Side-chain recognition between a helical minibinder and a FecR domain protein

The starting design is a 79-residue minibinder of three helices, set against a FecR protein domain-containing protein from Alphaproteobacteria. All structures and outcomes described here come from structure prediction, and none has been measured.

Target sequence: MSLISGLAALAAASTLTGQAVPMQERPETLARLMACRGVAEATARLACFDAAAGALETAERAGDVVVIDRAGVAETRRQLFGFEMPSLPRLFGPEGATEISSIDTTLQSASLVGEGRWVFRLADGSVWRQIDSERVRFQNRPGQTVEVRKASLGSFLLTVGGSRAVRVRRQ

Starting binder sequence: SEAEIKRRAEEKRRRLNALVRRFGRVMRELAGGAPREELIEDIKKLLRAANRFLDAHPDNKSAQGVRSIARILLLILMQ

The predicted pose of the binder on its target:
């Protein structure tokens, strides 16, 4: 068995290994956009890019194609913090699910709802309702530092302006 | 005019509330284990609604969050 023949057989075995990991296909809209780079005439190339970019935008806005970079994935994982979805770690894989244990943001507003319990509206757009009966003292004004951290049994703890921690639920 | 400004603010609030309600339904479906294909369709509808709202109100943080979440959920589910 020649080395080239053996490598071809190993390449066939690599093809079988690749069969275990399906080959990803580039979306047609993106492939069409990339093909515009090969158009030699400048006016025709511009028209190609304009049409292909429009098609990609239409597909993206409809959700037929998803365009997101790694930073956007990480930010969205942060935005999902606090929602009670036990299956969520499986959706993002082990790295994303295990690395978000707290968020840091600022207070936008806070309001009392019965018996000294608070609803906190944060600058990141999240809203958290106090679910314990602890009295918490803080300066109730925009800009106060807020941390929300995951605690045991899927619960969450919030501190505002260096306050004691209170148990909260995301709304 | 003041009346027109108030009317536009009320319309914006109604549309945002409707978007947030749709988002809540999607999140409950996800948590409840709805079929993947139904989730994908409902998330696409949510994404279209979020895009329409953001065309008119591009700085709205709640709608931006809804759109971002819809996008990542589609990425995960359509794999």
């Amino acid at each position: 068995m020649s080395l080239i023949s053996g490598l071809a057989a190993l390449a066939a075995a690599s093809t079988l290994t690749g069969q275990a990991v399906p080959m990803q296909e580039r979306p047609e809209t993106l492939a069409r956009l990339m093909a515009c780079r090969g158009v030699a005439e400048a006016t025709a190339r511009l028209a190609c890019f304009d049409a292909a970019a429009g098609a990609l935008e239409t597909a993206e806005r409809a959700g037929d194609v998803v365009v997101i970079d790694r930073a956007g994935v990480a930010e969205t994982r942060r935005q999902l913090f606090g929602f009670e979805m036990p299956s969520l770690p499986r959706l993002f894989g082990p790295e994303g699910a295990t690395e978000i244990s707290s968020i840091d943001t600022t207070l936008q507003s806070a309001s009392l709802v019965g018996e000294g319990r608070w609803v906190f509206r944060l600058a990141d757009g999240s809203v958290w309702r106090q679910i314990d009966s602890e009295r918490v003292r803080f300066q109730n004004r925009p800009g106060q530092t807020v941390e929300v951290r995951k605690a045991s049994l899927g619960s969450f703890l919030l501190t505002v302006g260096g306050s004691r921690a209170v148990r909260v639920r995301r709304q | 005019s003041e009346a027109e400004i108030k009317r536009r603010a009320e319309e914006k609030r109604r549309r945002l509330n409707a978007l947030v309600r749709r988002f809540g339904r999607v999140m409950r479906e996800l948590a409840g284990g709805a079929p993947r294909e139904e989730l994908i369709e409902d998330i696409k509808k949510l994404l279209r609604a979020a895009n329409r709202f953001l065309d008119a109100h591009p700085d709205n943080k709640s709608a931006q969050g809804v759109r971002s979440i819809a996008r990542i959920l589609l990425l995960i589910l359509m794999q």

The binder's third helix supplies much of the nonpolar contact: I69 rests on target L80, I72 on target I68, T76 and F92, and L74, L75 and I76 on target G63, V66 and L91, respectively. Nearby, binder F23 in the first helix meets target F83, while M27 and the loop residue L30 cover target M85. The polar contacts gather on a short stretch of the target, whose E60, R61 and D64 form salt bridges with binder R71, D55 and K44. Each mutant is made from the best binder so far, called the template, and is judged against it.

The first mutant, N51L/K61A/L74Q, is far less likely to bind, by the model. In the template, binder N51 lies against target R61 and hydrogen-bonds to its backbone, K61 grazes target A123, and L74 covers target G63. A leucine side chain cannot make that hydrogen bond, and glutamine puts a polar group at a packing site. Either could matter, but the mutant cannot be placed reliably on the target and the three effects cannot be separated.

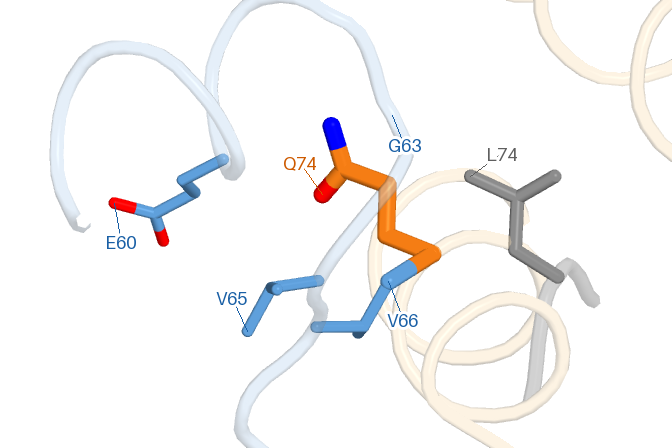
Binder mutation L74Q near target E60, G63, V65 and V66, with the old side chain in gray, the new one in orange and target residues in blue. The close-ups each come from a single predicted structure, whose polar contacts are dashed; the description keeps to bonds found in a majority of the models.

S68G, in the third helix, is predicted to be tolerated. The serine only brushes target T76 and Q79, and glycine keeps a faint contact with T76, so the hydroxyl appears to contribute little. With nothing gained, the serine stays.

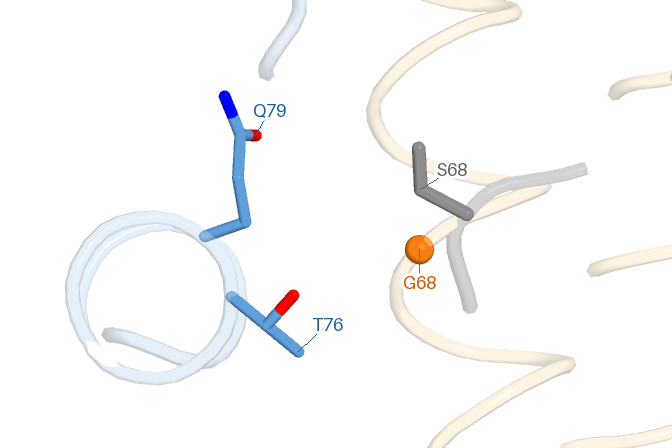
Binder mutation S68G beside target T76 and Q79.

With K44H, computed binding goes down. The second-helix lysine pairs with target D64, whereas the shorter, mostly neutral histidine scarcely reaches target A62. The binder shifts, losing the contact of its L74 with target G63 and bringing its R67 near the like charge of target R61. New contacts from binder L47 and R71 apparently do not compensate.

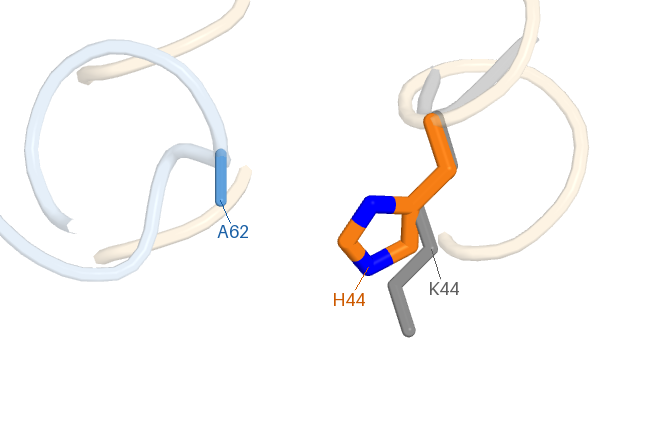
Binder mutation K44H near target A62, with the old binder laid onto the new pose.

V20I is predicted to be advantageous. Valine at this first-helix position has no steady partner, but isoleucine packs against target Q171. One extra carbon probably closes a small gap while preserving the branched, nonpolar character of the site. This mutant becomes the template.

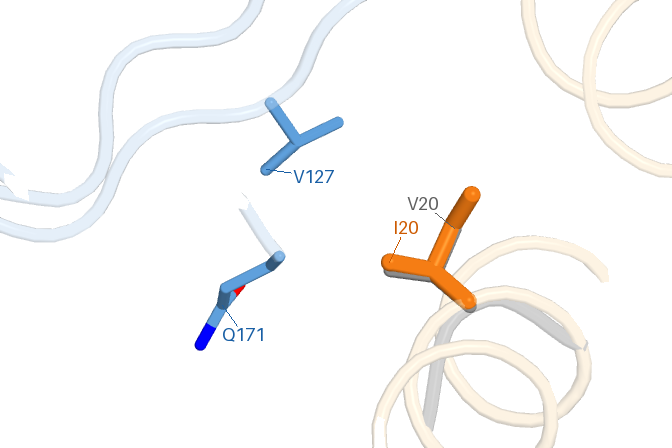
Binder mutation V20I with target V127 and Q171, the old binder superimposed on the new pose.

Adding G65I lowers computed binding. In the third helix, isoleucine turns a glancing contact with target Q79 into real packing, and binder I72 picks up target V73. However, binder N17 loses a hydrogen bond to target R121, and binder S62 no longer lies against target G125. These losses may outweigh the local gain, and the mutation is set aside.

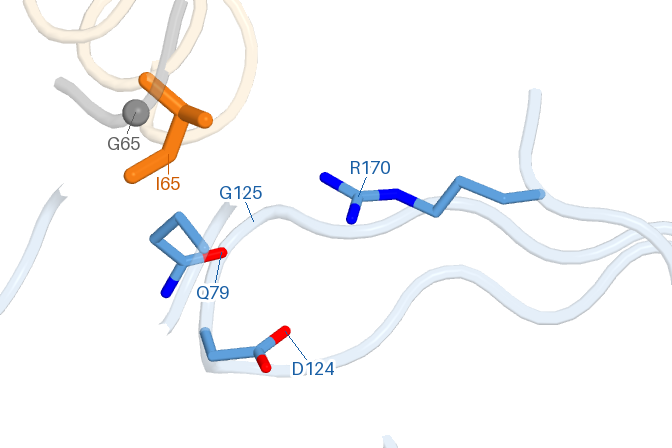
Binder mutation G65I among target Q79, D124, G125 and R170.

The L75Y mutant is less likely to bind, by the model. Leucine sits on target V66, and tyrosine keeps that partner while adding target I68. Binder I69 and I72 also gain packing, so the contacts do not explain the decline.

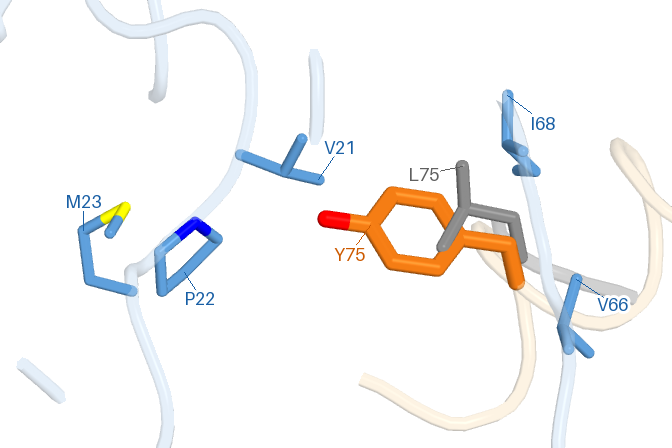
Binder mutation L75Y with target V21, P22, M23, V66 and I68.

R48M leaves computed binding about where it was. Arginine and methionine alike only skim target R61 and A62 from the second helix, which suggests that the charge here matters little in this pose. The template keeps its arginine.

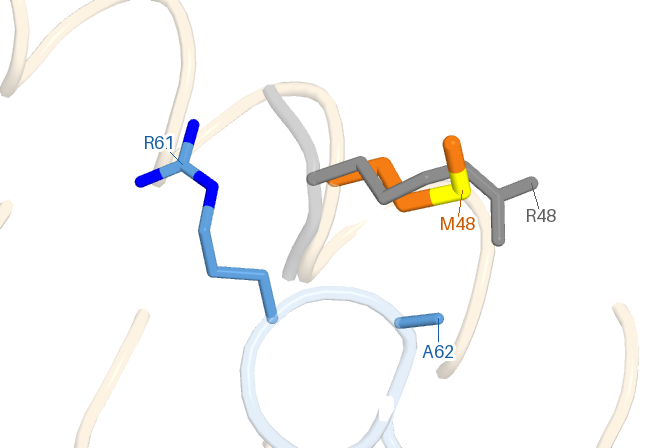
Binder mutation R48M beside target R61 and A62.

L30K/K44W/S62H is predicted to be severely damaging. It puts a charge where binder L30 covers target M85, removes the salt bridge from K44 to target D64, and substitutes a bulky ring for the small S62, which hydrogen-bonds to the backbone of target G125. No dependable arrangement of the complex emerges, and any of the three changes could be responsible.

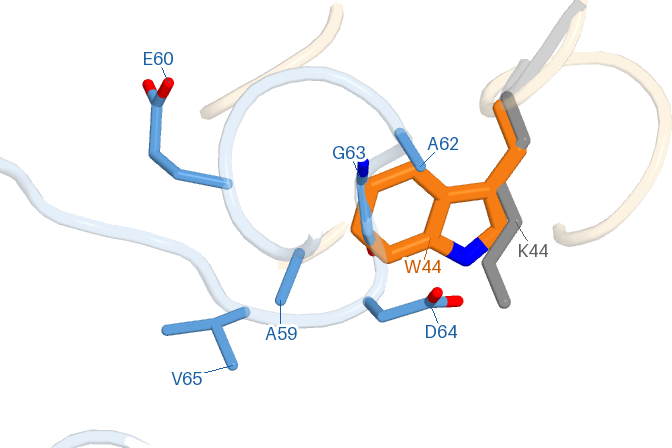
Binder mutation K44W near target E60, A62, G63 and D64, with the mutant laid onto the template's pose.

Computed binding goes up with S68N. In the current template the serine rests on target T76, and asparagine retains this contact while adding a hydrogen bond to target Q79. Since glycine made little difference here, the benefit plausibly comes from an amide long enough to engage a partner that serine hardly reaches. S68N joins V20I in the template.

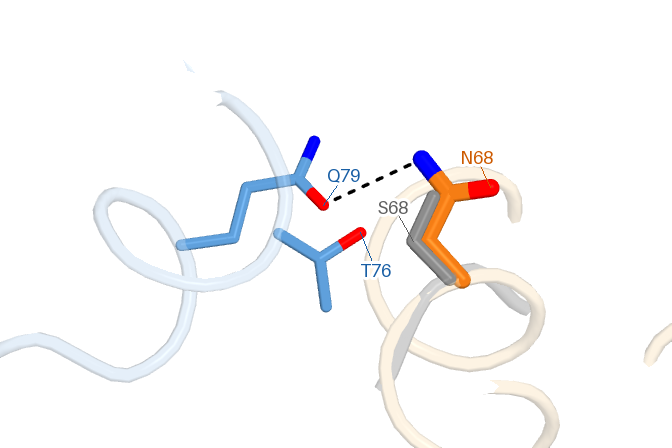
Binder mutation S68N beside target T76 and Q79.

For D55A/R71L/I72M, computed binding falls steeply. Alanine gives up the salt bridge to target R61, and binder N51 stops packing on that same arginine. Binder R71, here only loosely touching target E60 and V66, becomes a leucine lying on V66, while methionine at 72 keeps target T76 and trades target I68 for V73 and L91. The loosened hold on target R61 is a reasonable suspect, though no mutant tests it alone.

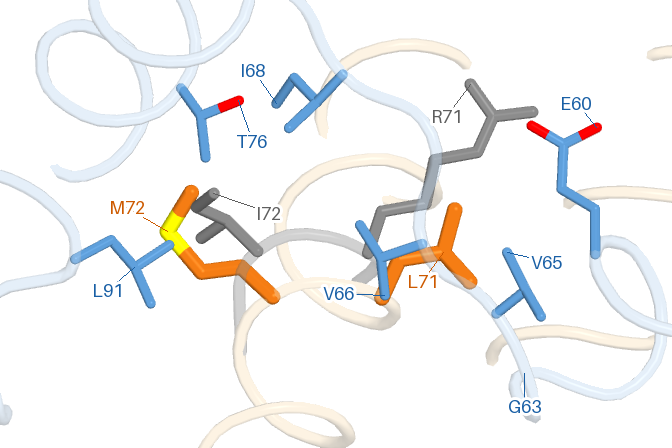
Binder mutations I72M and R71L with target E60, V66, I68, T76 and L91.

G65I, tried on the template that now carries N68, is predicted to be advantageous. Where glycine only grazes target Q79, isoleucine packs on both Q79 and G125, and binder I69 moves from target Q79 to F83. The two G65I mutants differ only at position 68, so the value of this isoleucine depends on its neighbor. Perhaps the asparagine holds target Q79 in a position that leaves room for it. G65I is carried forward.

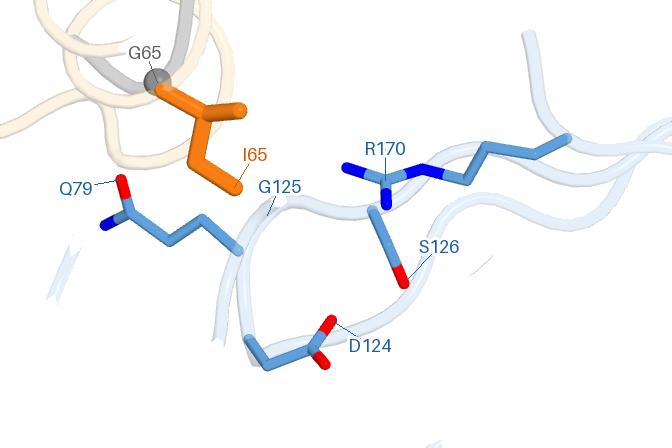
Binder mutation G65I among target Q79, D124, G125, S126 and R170.

On this template, L75Y brings computed binding down again. The ring extends beyond leucine's partner, target V66, to reach target I68 and L91. The contacts again give no clear cause, although a rigid ring with a polar hydroxyl may suit this aliphatic patch less well than leucine does.

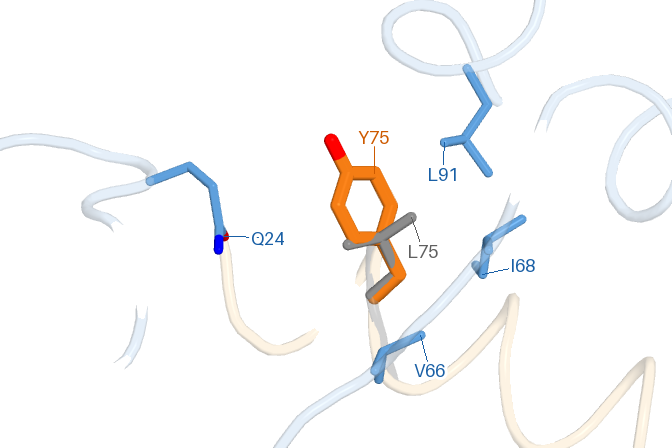
Binder mutation L75Y with target Q24, V66, I68 and L91.

By the model, R48W/R71L/L75M is much less likely to bind. Tryptophan loses the light contact of R48 with target R61 and A62, methionine stays on target V66, and binder I72 gains target F92. The clearest chemical loss is at 71, where a salt bridge to target E60 gives way to packing on V66. Both mutants containing R71L fare badly, which casts suspicion on it without isolating its effect.

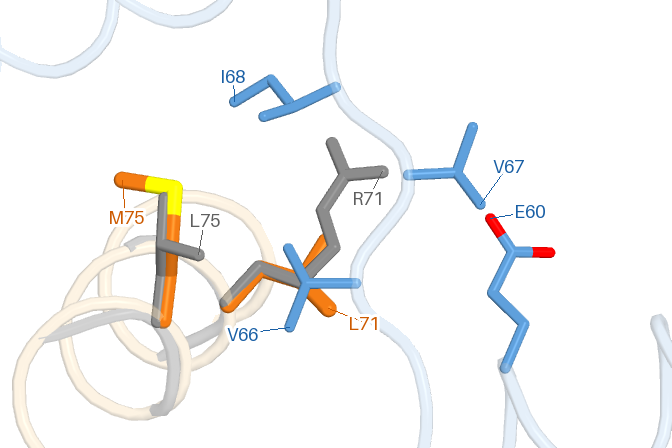
Binder mutations L75M and R71L with target E60, V66, V67 and I68.

I69Y sends computed binding sharply down. Isoleucine fits against target L80 and F83, whereas tyrosine keeps L80 but reaches toward target M85 and L88, and the binder shifts. In its first helix, F23 and M27 leave target F83 and I20 leaves target Q171. Although some new packing forms, the ring seems too large to fit without displacing other parts of the interface.

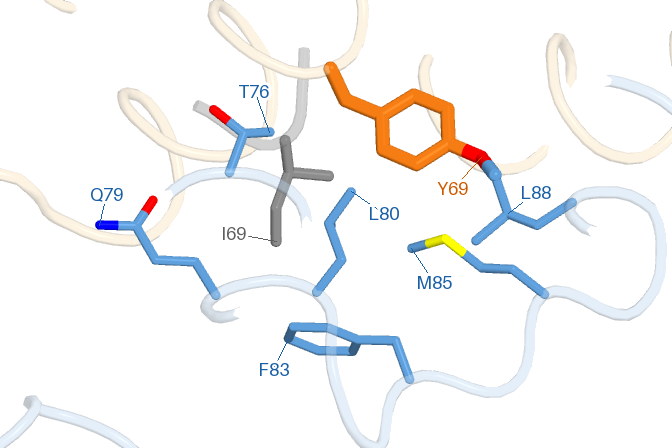
Binder mutation I69Y among target L80, F83, M85 and L88.

N17T/L30G/I72F is more likely to bind, by the model. Threonine exchanges the asparagine's hydrogen bond to target R121 for packing on target F83 and Q171, and glycine gives up the loop's contact with target M85. Phenylalanine keeps target T76 and L91 but turns from I68 and V73 toward L80 and L88, a leucine-rich surface that should suit a nonpolar ring. The binder settles into a new pose, in which its E10 pairs with target R121 and its R13 lies along target V127 and Q171, while its F23 and M27 leave target F83 and its I20 leaves target Q171. No single mutation can be credited, and all three enter the template.

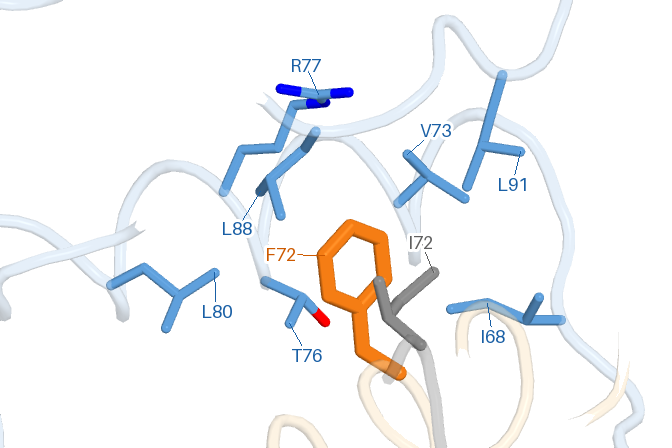
Binder mutation I72F among target I68, V73, T76, L80, L88 and L91.

L77F is predicted to be tolerated, with no real gain. Neither side chain makes steady contact with the target, which probably explains the indifference. Elsewhere, binder M78 gains packing on target V66 and binder K44 loses it on target G63. The leucine is retained.

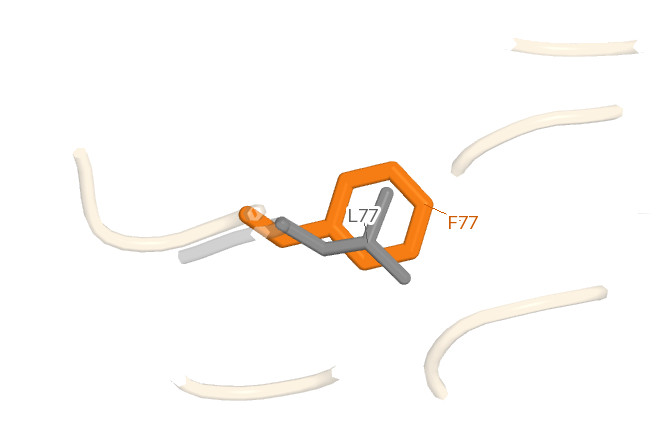
Binder mutation L77F, with no target residue close enough to be drawn.

Repeated in the new pose, I69Y is predicted to be strongly damaging. Tyrosine again keeps target L80 and exchanges F83 for M85, this time also hydrogen-bonding to the backbone of target E84. The binder moves, and despite fresh contacts along its third helix, its E10 parts from target R121 and its R13 from target V127. In both settings, accommodating the ring appears to cost the first helix some of its hold.

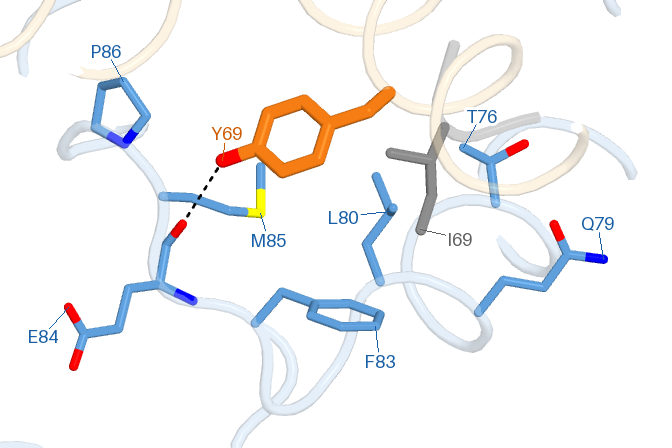
Binder mutation I69Y among target L80, F83, E84, M85 and P86.

With I40L/I65Y/L73V, computed binding drops a long way. Position 40 has no steady target contact before or after, and position 73 merely swaps a faint touch on target M85 for one on L88. Tyrosine at 65 hydrogen-bonds to target R170 and the backbone of Q79, but lacks the isoleucine's packing on target G125. The pose shifts, returning binder F23 and M27 to target F83 and breaking the salt bridge from binder E10 to target R121. The tyrosine's bulk may drive this, though the other two mutations could alter the binder's own packing.

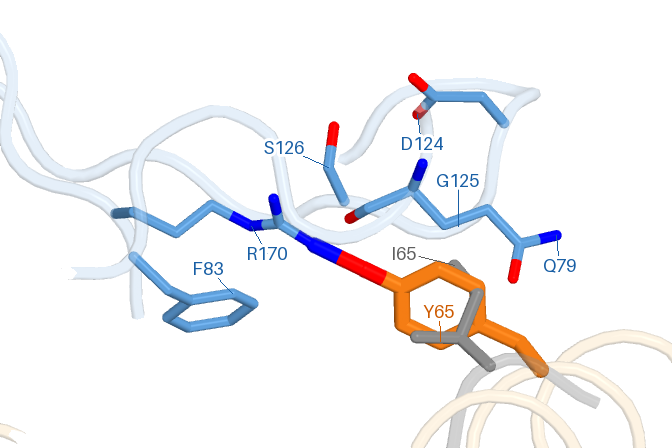
Binder mutation I65Y among target Q79, F83, G125 and R170.

The best design is therefore N17T/V20I/L30G/G65I/S68N/I72F. By the model, it is far more likely to bind than the starting design, and its interface is predicted with confidence.

Final binder sequence: SEAEIKRRAEEKRRRLTALIRRFGRVMREGAGGAPREELIEDIKKLLRAANRFLDAHPDNKSAQIVRNIARFLLLILMQ

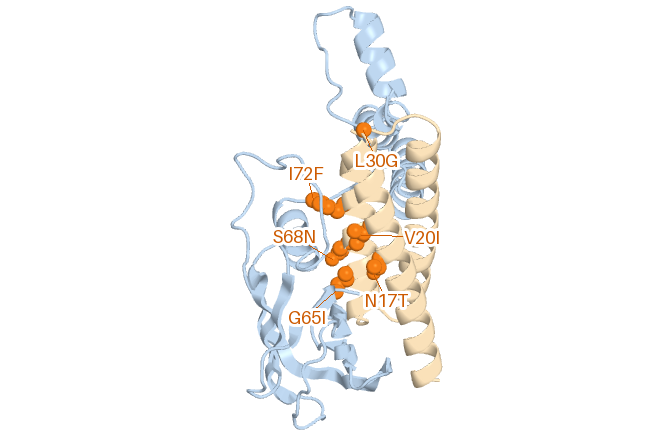
The whole final complex, with the target in pale blue, the binder in pale orange and the side chains that differ from the start as orange spheres.

For this target, the predictions favor a third helix with a closely fitted nonpolar face: isoleucine at 69 against target L80 and F83, leucine at 75 on target V66, and, as part of a joint change, phenylalanine at 72 among target L80, L88 and L91. Target Q79 is best served by an asparagine at binder position 68, and isoleucine at 65 helps only once that amide is present. On the first helix, the favored design sets the branched T17 and I20 against target F83, lays F23 over target M85, P86 and L88, and pairs E10 with target R121. The second helix supplies complementary charges, K44 for target D64 and D55 for target R61, along with the hydrogen bond from N51 to the target backbone.

The predictions disfavor tyrosine at binder positions 69 and 75 and histidine at 44, as well as the combinations that remove N51, D55 or R71 or place tyrosine at 65. Methionine at 48 and phenylalanine at 77 make little difference. A larger side chain often touches more of this target while lowering computed binding, so each new contact has to be weighed against what it displaces across the rest of the interface.